The starting design was a 126-residue nanobody (VHH) that lay against a helical face of its target, an HPt domain-containing protein from Lunatimonas. Every structure and binding outcome described here came from computation, not from measurement.

Target sequence: MESIGRHIDYDKVEEMVEGDEEFRTQLFQAIQVAIRELQDTYAKGIMLKDMDMIRQARHKIKPTLFLFGLETLNRTLSDGKRLMSAGGMDQDFSDHLRSFMGVINELQEELEKFV

Starting nanobody sequence: QVQLVESGGGLVQAGGSLRLSCAVSGRTSSLQTSGWFRQAPGKEREFVAGINRSGSETYVADSAKGRFTISRDNAKNSVYLQMDSLKPEDTALYYCAAAYSSDWIGVDTDILYAYWGQGTQVTVSS

Folding the sequences together gives this model.
Amino acid sequence: MESIGRHIDYDKVEEMVEGDEEFRTQLFQAIQVAIRELQDTYAKGIMLKDMDMIRQARHKIKPTLFLFGLETLNRTLSDGKRLMSAGGMDQDFSDHLRSFMGVINELQEELEKFV
Amino acid sequence: QVQLVESGGGLVQAGGSLRLSCAVSGRTSSLQTSGWFRQAPGKEREFVAGINRSGSETYVADSAKGRFTISRDNAKNSVYLQMDSLKPEDTALYYCAAAYSSDWIGVDTDILYAYWGQGTQVTVSS
């Protein structure tokens, strides 16, 4: 029985790796790099009020969200997109940033188990 | 689970020195930034100093600039805060914190730090 992950859909991961342990490690390392890049760019975009930076970060992570079933992160980014579309960048995003960082930190902790 | 444990606090006379240590344990390989924050009675928690994973870059808050030095020893999984020329205003509970973020623009922002210690008390008497 697969361990119950908080963020990663392990059925999707196992479907891709088909029991290849070296590939599994490489795949988790690639996810980890992608999530760190998202974390840095998205948080920075919010702090600098740079919508282009935020959009780029959202666009770049979409394949990772889909391939690994990162539903909580996807939902969090969608919530941010809705807030930003409705009120622009001159809002207080502290609560959203805190929610985003919470999800990211949990995901990073989960990924650490496999790298 | 990542754990941070501060030590080295205590009572010291103004003008004196203390060295704080932060032992970091658990799954730490992806943590990129370590920092020290402090909270004085009745005040909000404030950033003191930060250091990147390699130890090659540091940032020290203006209130501590020239007096405090942050460093690290990765072989011991430890982060240090050397505090010199201590003043009564430095009296506070000092927290060690660690983050997955590698971006310096947010180094002084407590929201970006994933893990926190319980704090060590520093008291500077006149």

Residues are numbered sequentially along each chain, not by an antibody scheme. From the binder's CDR1, Arg27, Ser29 and Ser30 gathered around target Glu112. CDR3 supplied most of the remaining interface, hydrogen bonding to target Asp40 and covering a largely nonpolar patch formed by target Met47, Leu48, Leu97 and Met101. Each variant carried one swap in the binder and was compared with the parent, the best design up to that point.

The CDR1 swap R27E was predicted to be deleterious. Binder Arg27 had rested against target Glu112 and Lys113, whereas the variant could not be placed on the target with confidence. A carboxylate beside Glu112 may have been repelled despite the nearby lysine, although without a reliable pose this remained conjecture.

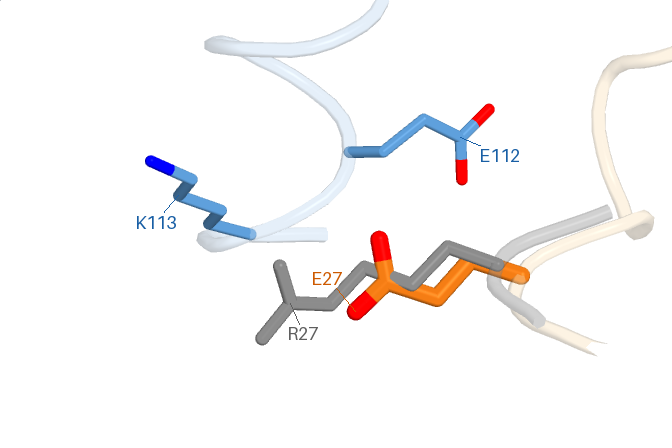
R27E is shown beside target Glu112 and Lys113, with the old side chain in gray, the new one in orange and target residues in blue. These views use one predicted model apiece and draw its polar contacts as dashes; a bond that most other predictions lack is treated as absent in the text.

In CDR3, I105Y was predicted to be beneficial. Binder Ile105 had lain against target Lys44 and Leu48; the tyrosine kept both contacts and also reached Met47. Its broad ring probably covered more of the surface formed by the methionine, the leucine and the hydrocarbon stem of the lysine. This variant became the parent.

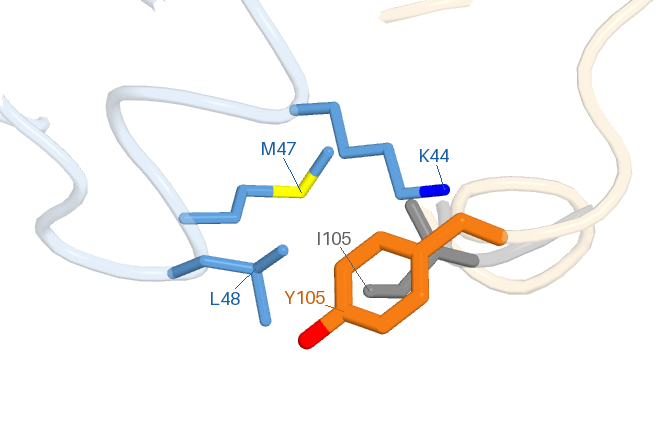
I105Y is shown with target Lys44, Met47 and Leu48.

The prediction for Q32R was neutral. Binder Gln32 in CDR1 had leaned on target Arg36, and the swap brought a second positive charge close to that residue. Any repulsion appeared to be tolerated, perhaps because both long side chains could turn toward solvent. The parent kept its glutamine.

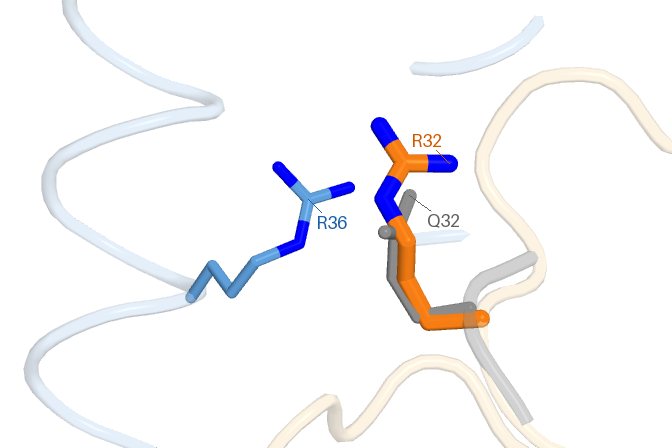
Q32R is shown with target Arg36.

A strongly deleterious effect was predicted for Y113T. Binder Tyr113 in CDR3 had only grazed target Asn105, yet no reliable pose was found once it was replaced by threonine. So slight a contact did not explain the loss. One possibility was that the ring supported the conformation of CDR3 itself, a job that a small, branched side chain could not do.

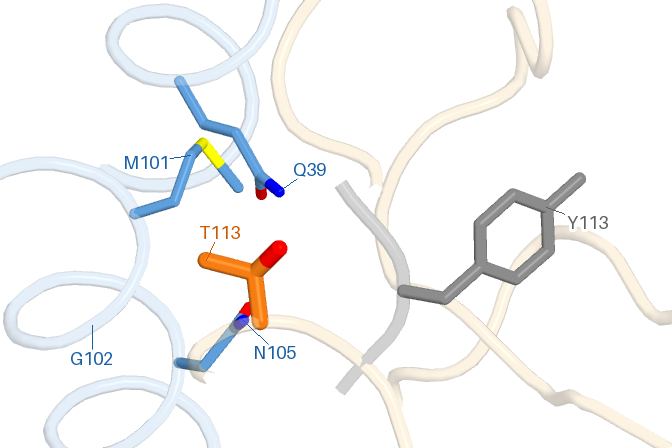
Y113T, with the variant laid onto the parent's pose, is shown near target Gln39, Met101, Gly102 and Asn105.

S102N was predicted to be neutral and was not carried forward. Binder Ser102 in CDR3 had formed a hydrogen bond with target Asp40, while the asparagine only brushed Asp40 and Arg36. Losing the bond had no evident cost, which suggested that an exposed polar contact here was worth little more than the contact with water that it replaced.

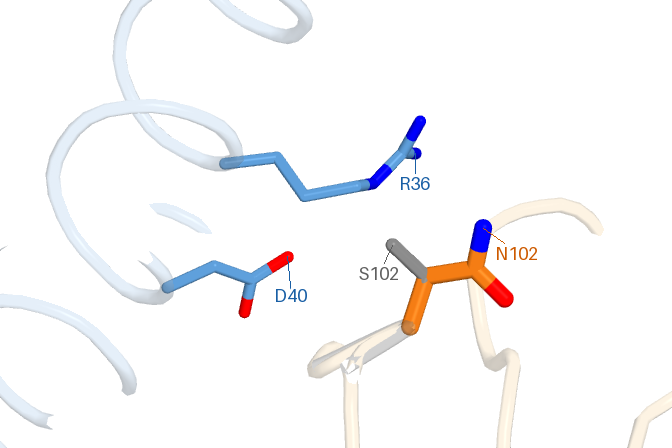
S102N is shown with target Arg36 and Asp40.

At the neighboring position, S101Y was predicted to be strongly beneficial. Binder Ser101 had hydrogen bonded to target Asp40, and the tyrosine instead lay across Gln39, Asp40 and Ala43. Elsewhere, binder Tyr100 gained a backbone hydrogen bond to target Gln39 and a contact with target Asn105, and binder Asp103 settled against target Lys44. The ring plausibly filled space left open by the small Ala43 and seated the adjoining loop more closely. The new parent carried both I105Y and S101Y.

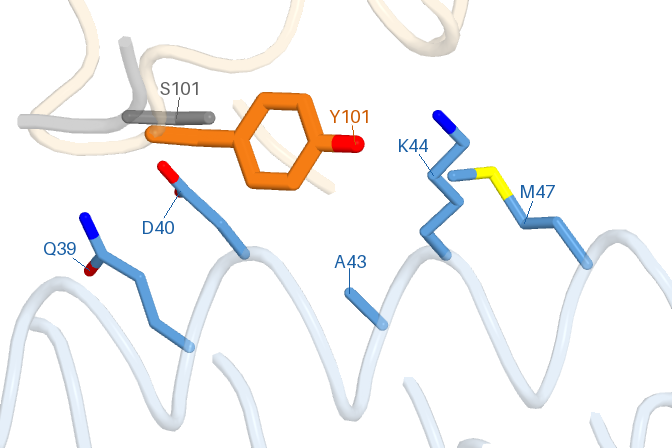
S101Y is shown with target Gln39, Asp40, Ala43, Lys44 and Met47.

T109N, further along CDR3, was predicted to be beneficial. Both threonine and asparagine at this binder position rested on target Met47, so the contacts offered no explanation. Asparagine adopts turn conformations more readily than the β-branched threonine and may have suited the loop better. The swap joined the other two in the parent.

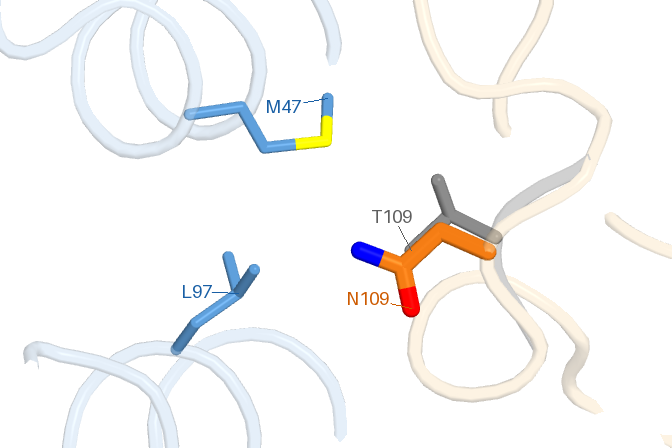
T109N is shown with target Met47 and Leu97.

For Y100D, the predicted effect was strongly deleterious. Binder Tyr100 in CDR3 had packed against target Asn105 and Gln108 and made a backbone hydrogen bond to Gln39. The aspartate kept the Gln108 contact but lost Asn105, and the backbone bond shifted to target Arg36. CDR1 also loosened: binder Arg27 left target Lys113, and Ser29 and Ser30 each lost a hydrogen bond to target Glu112. The bulky ring may therefore have helped set the position of both loops.

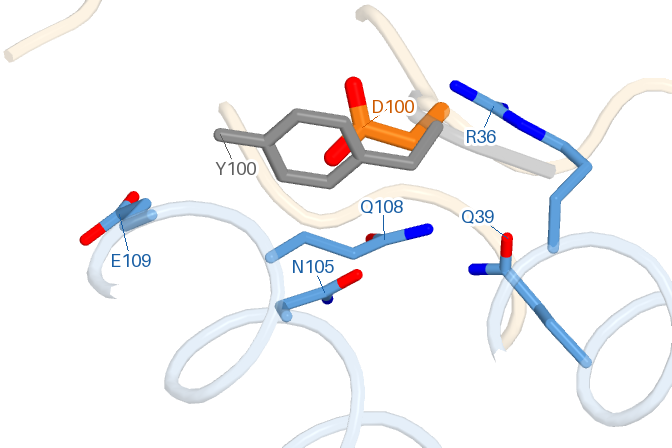
Y100D is shown with target Arg36, Gln39, Asn105, Gln108 and Glu109.

Y101N was predicted to be strongly deleterious. Binder Asn101 hydrogen bonded to target Gln39 and Asp40 and still packed against Gln39, but it lacked the tyrosine's packing on Asp40 and Ala43. Binder Leu112 also lost contact with target Met47, and binder Tyr115 lost its hydrogen bond to target Glu109. As with the original serine, hydrogen bonding seemed a poor substitute for the surface covered by a ring.

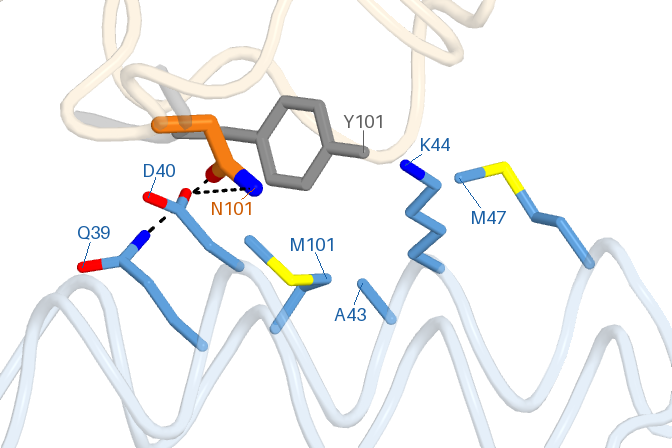
Y101N is shown with target Gln39, Asp40, Ala43, Lys44, Met47 and Met101.

The swap A114G, late in CDR3, was predicted to be deleterious. The methyl group of binder Ala114 had sat against target Asn105, which the glycine scarcely reached, and binder Ile111 lost its contact with target Met101. Removing the methyl group probably left a small gap and made this stretch of the loop more flexible.

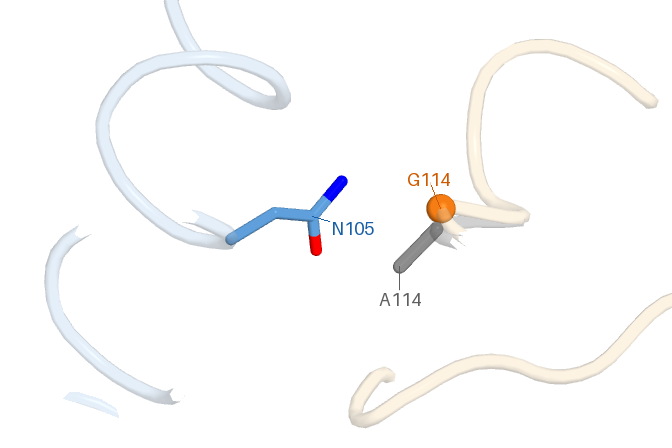
A114G is shown with target Asn105.

Y100Q gave a strongly deleterious prediction. Binder Gln100 retained the contact with target Gln108 but neither the packing on Asn105 nor the backbone hydrogen bond to Gln39. In CDR1, binder Arg27 came away from target Glu112 and Lys113, and Ser29 lost its hydrogen bond to that glutamate. Because an uncharged side chain caused much the same disruption as aspartate, loss of the ring was a likelier common cause than added charge.

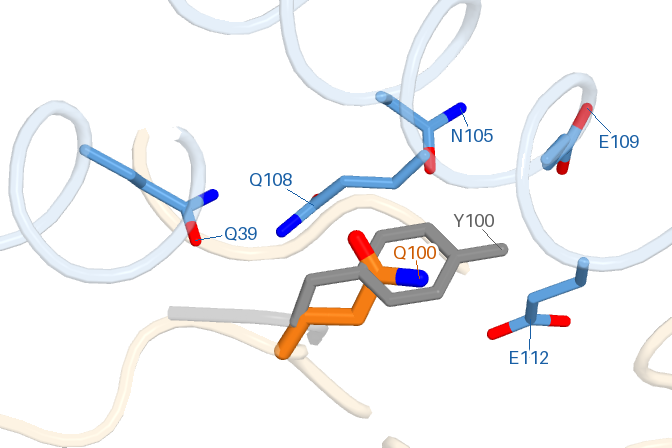
Y100Q is shown with target Gln39, Asn105, Gln108, Glu109 and Glu112.

With L112F, the predicted outcome was strongly deleterious. Binder Leu112 in CDR3 had packed against target Met47 and Met101, and the phenylalanine touched both while also reaching Ala43 and Leu97. However, binder Asn109 lost target Met47 and binder Ile111 lost target Met101. The larger, rigid side chain appeared to gain its own contacts by lifting its neighbors off the nonpolar patch.

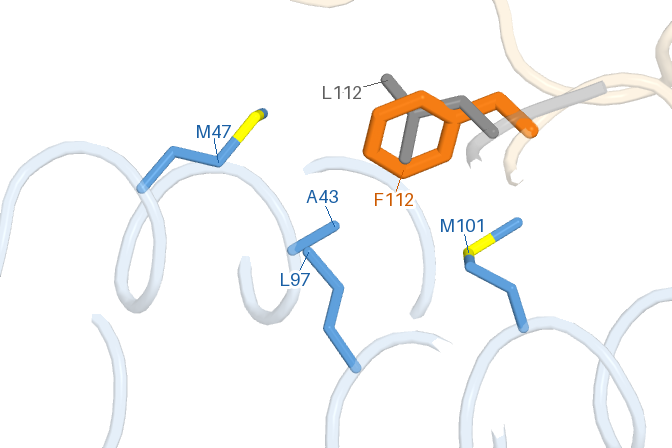
L112F is shown with target Ala43, Met47, Leu97 and Met101.

D103M was predicted to be neutral. Binder Asp103 in CDR3 had lain against target Lys44 and formed a salt bridge with it; the methionine gave up the bridge but packed against both Lys44 and Asp40. Exposed salt bridges often contribute little net stability, and the added packing may have offset what was lost. Aspartate remained in the parent.

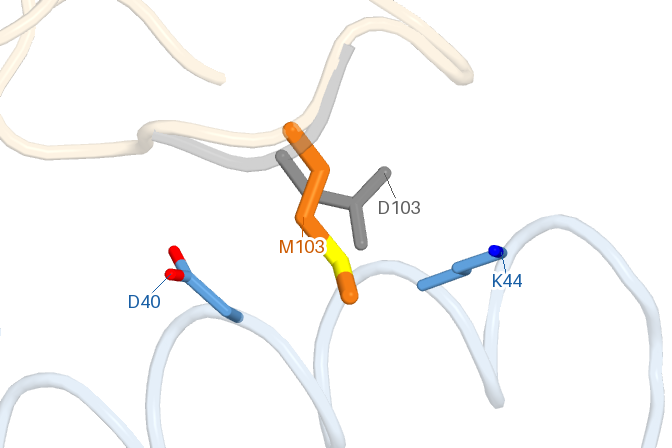
D103M is shown with target Asp40 and Lys44.

A deleterious effect was predicted for Y101R. Binder Arg101 formed a salt bridge with target Asp40, hydrogen bonded to the backbone at Gln39 and Asp40, and packed against Gln39, but it lost the tyrosine's contact with Ala43. Although binder Leu112 gained a contact with target Leu97, binder Ser102 lost its backbone hydrogen bond to Asp40, and binder Asp103 and Asn109 no longer packed against target Lys44 and Met47, respectively. Complementary charge may have limited the damage, but apparently could not replace the fit of the ring.

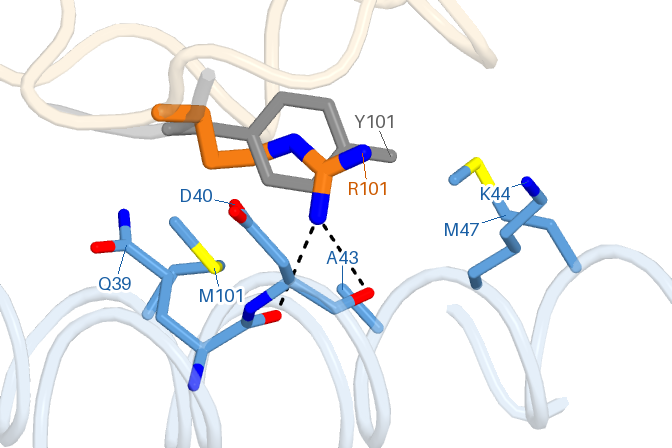
Y101R is shown with target Gln39, Asp40, Ala43, Lys44, Met47 and Met101.

Y101M was predicted to be strongly deleterious. Where the tyrosine had covered target Gln39, Asp40 and Ala43, the binder's methionine made only glancing contact with the first two, and binder Asp103 lost its packing against target Lys44. Taken with the serine, asparagine and arginine results, this suggested that the site favored a broad, flat side chain, and that nonpolar character alone was insufficient.

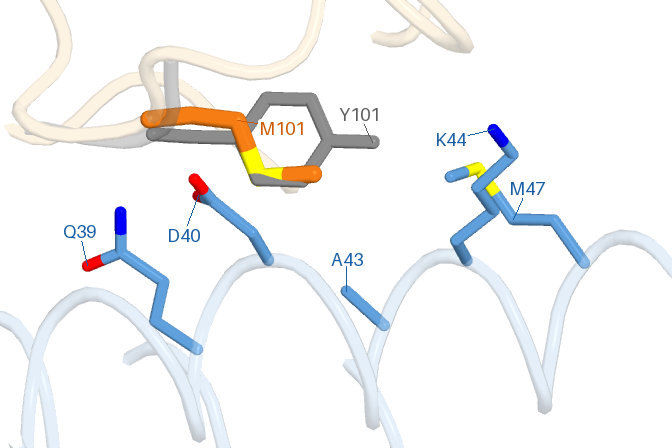
Y101M is shown with target Gln39, Asp40, Ala43, Lys44 and Met47.

For S102G the prediction was neutral, and serine was retained. Binder Ser102 had hydrogen bonded to target Asp40 through both its side chain and the backbone, and glycine preserved only the backbone bond. In agreement with S102N, the hydroxyl group appeared dispensable.

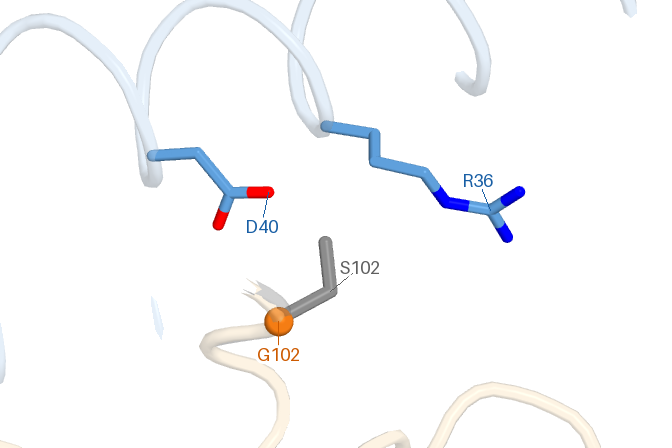
S102G is shown with target Arg36 and Asp40.

The swap I111Y was predicted to be strongly deleterious. Binder Ile111 in CDR3 had packed against target Leu97, Arg98 and Met101, and the tyrosine kept the first two but lost the methionine. Binder Tyr101 also lost target Ala43, while binder Asn109 and Leu112 both lost target Met47. As at the adjacent binder position 112, an aromatic ring seemed too large for the space and probably displaced the loop.

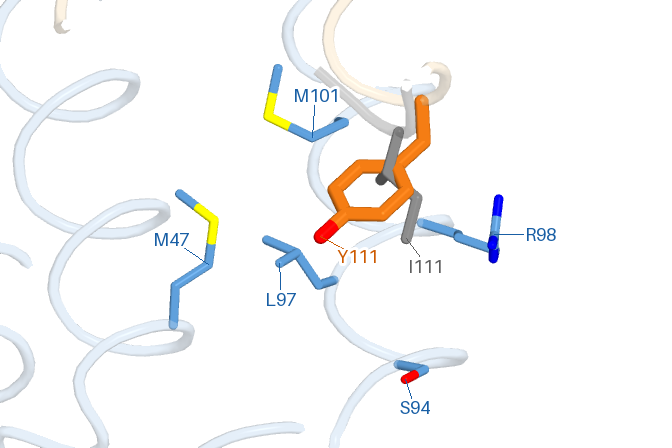
I111Y is shown with target Met47, Ser94, Leu97, Arg98 and Met101.

The best design overall combined I105Y, S101Y and T109N, all in CDR3. It was predicted to be a large improvement on the starting nanobody, and its interface was modelled with confidence.

Final nanobody sequence: QVQLVESGGGLVQAGGSLRLSCAVSGRTSSLQTSGWFRQAPGKEREFVAGINRSGSETYVADSAKGRFTISRDNAKNSVYLQMDSLKPEDTALYYCAAAYYSDWYGVDNDILYAYWGQGTQVTVSS

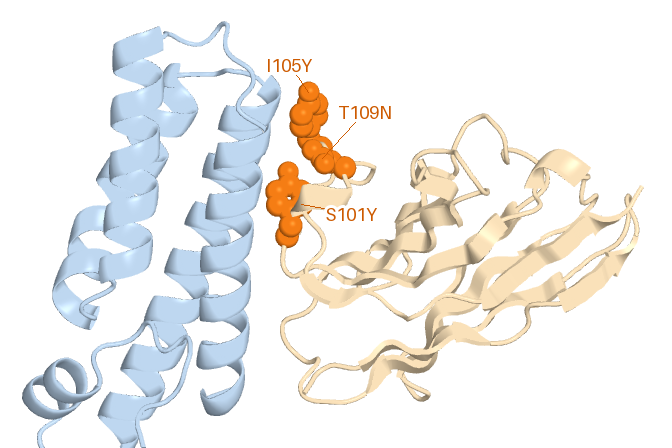
The whole final complex is shown with the target in pale blue, the binder in pale orange and the side chains that differ from the start as orange spheres.

For this target, the predictions favored a CDR3 with side chains shaped to each part of the helical face. Tyrosine was preferred at binder position 101, over target Gln39, Asp40 and Ala43; at binder position 100, against target Asn105 and Gln108; and at binder position 105, over target Lys44, Met47 and Leu48. The patch around target Met47, Leu97 and Met101 favored the aliphatic Ile111 and Leu112 of the binder, with Asn109 alongside. The models also favored keeping binder Tyr113, despite its slight contact, Ala114 against target Asn105, and Arg27 beside target Glu112. Binder positions 32, 102 and 103 tolerated the swaps tried but gained nothing from them.

The predictions argued against rings at binder positions 111 and 112, an acidic residue at 27, glycine at 114, and replacing the tyrosines at 100, 101 or 113 with nonaromatic side chains. In particular, they favored close packing at binder position 101 over added hydrogen bonds or a salt bridge, and they disfavored swaps whose new contacts came at the expense of the rest of the loop.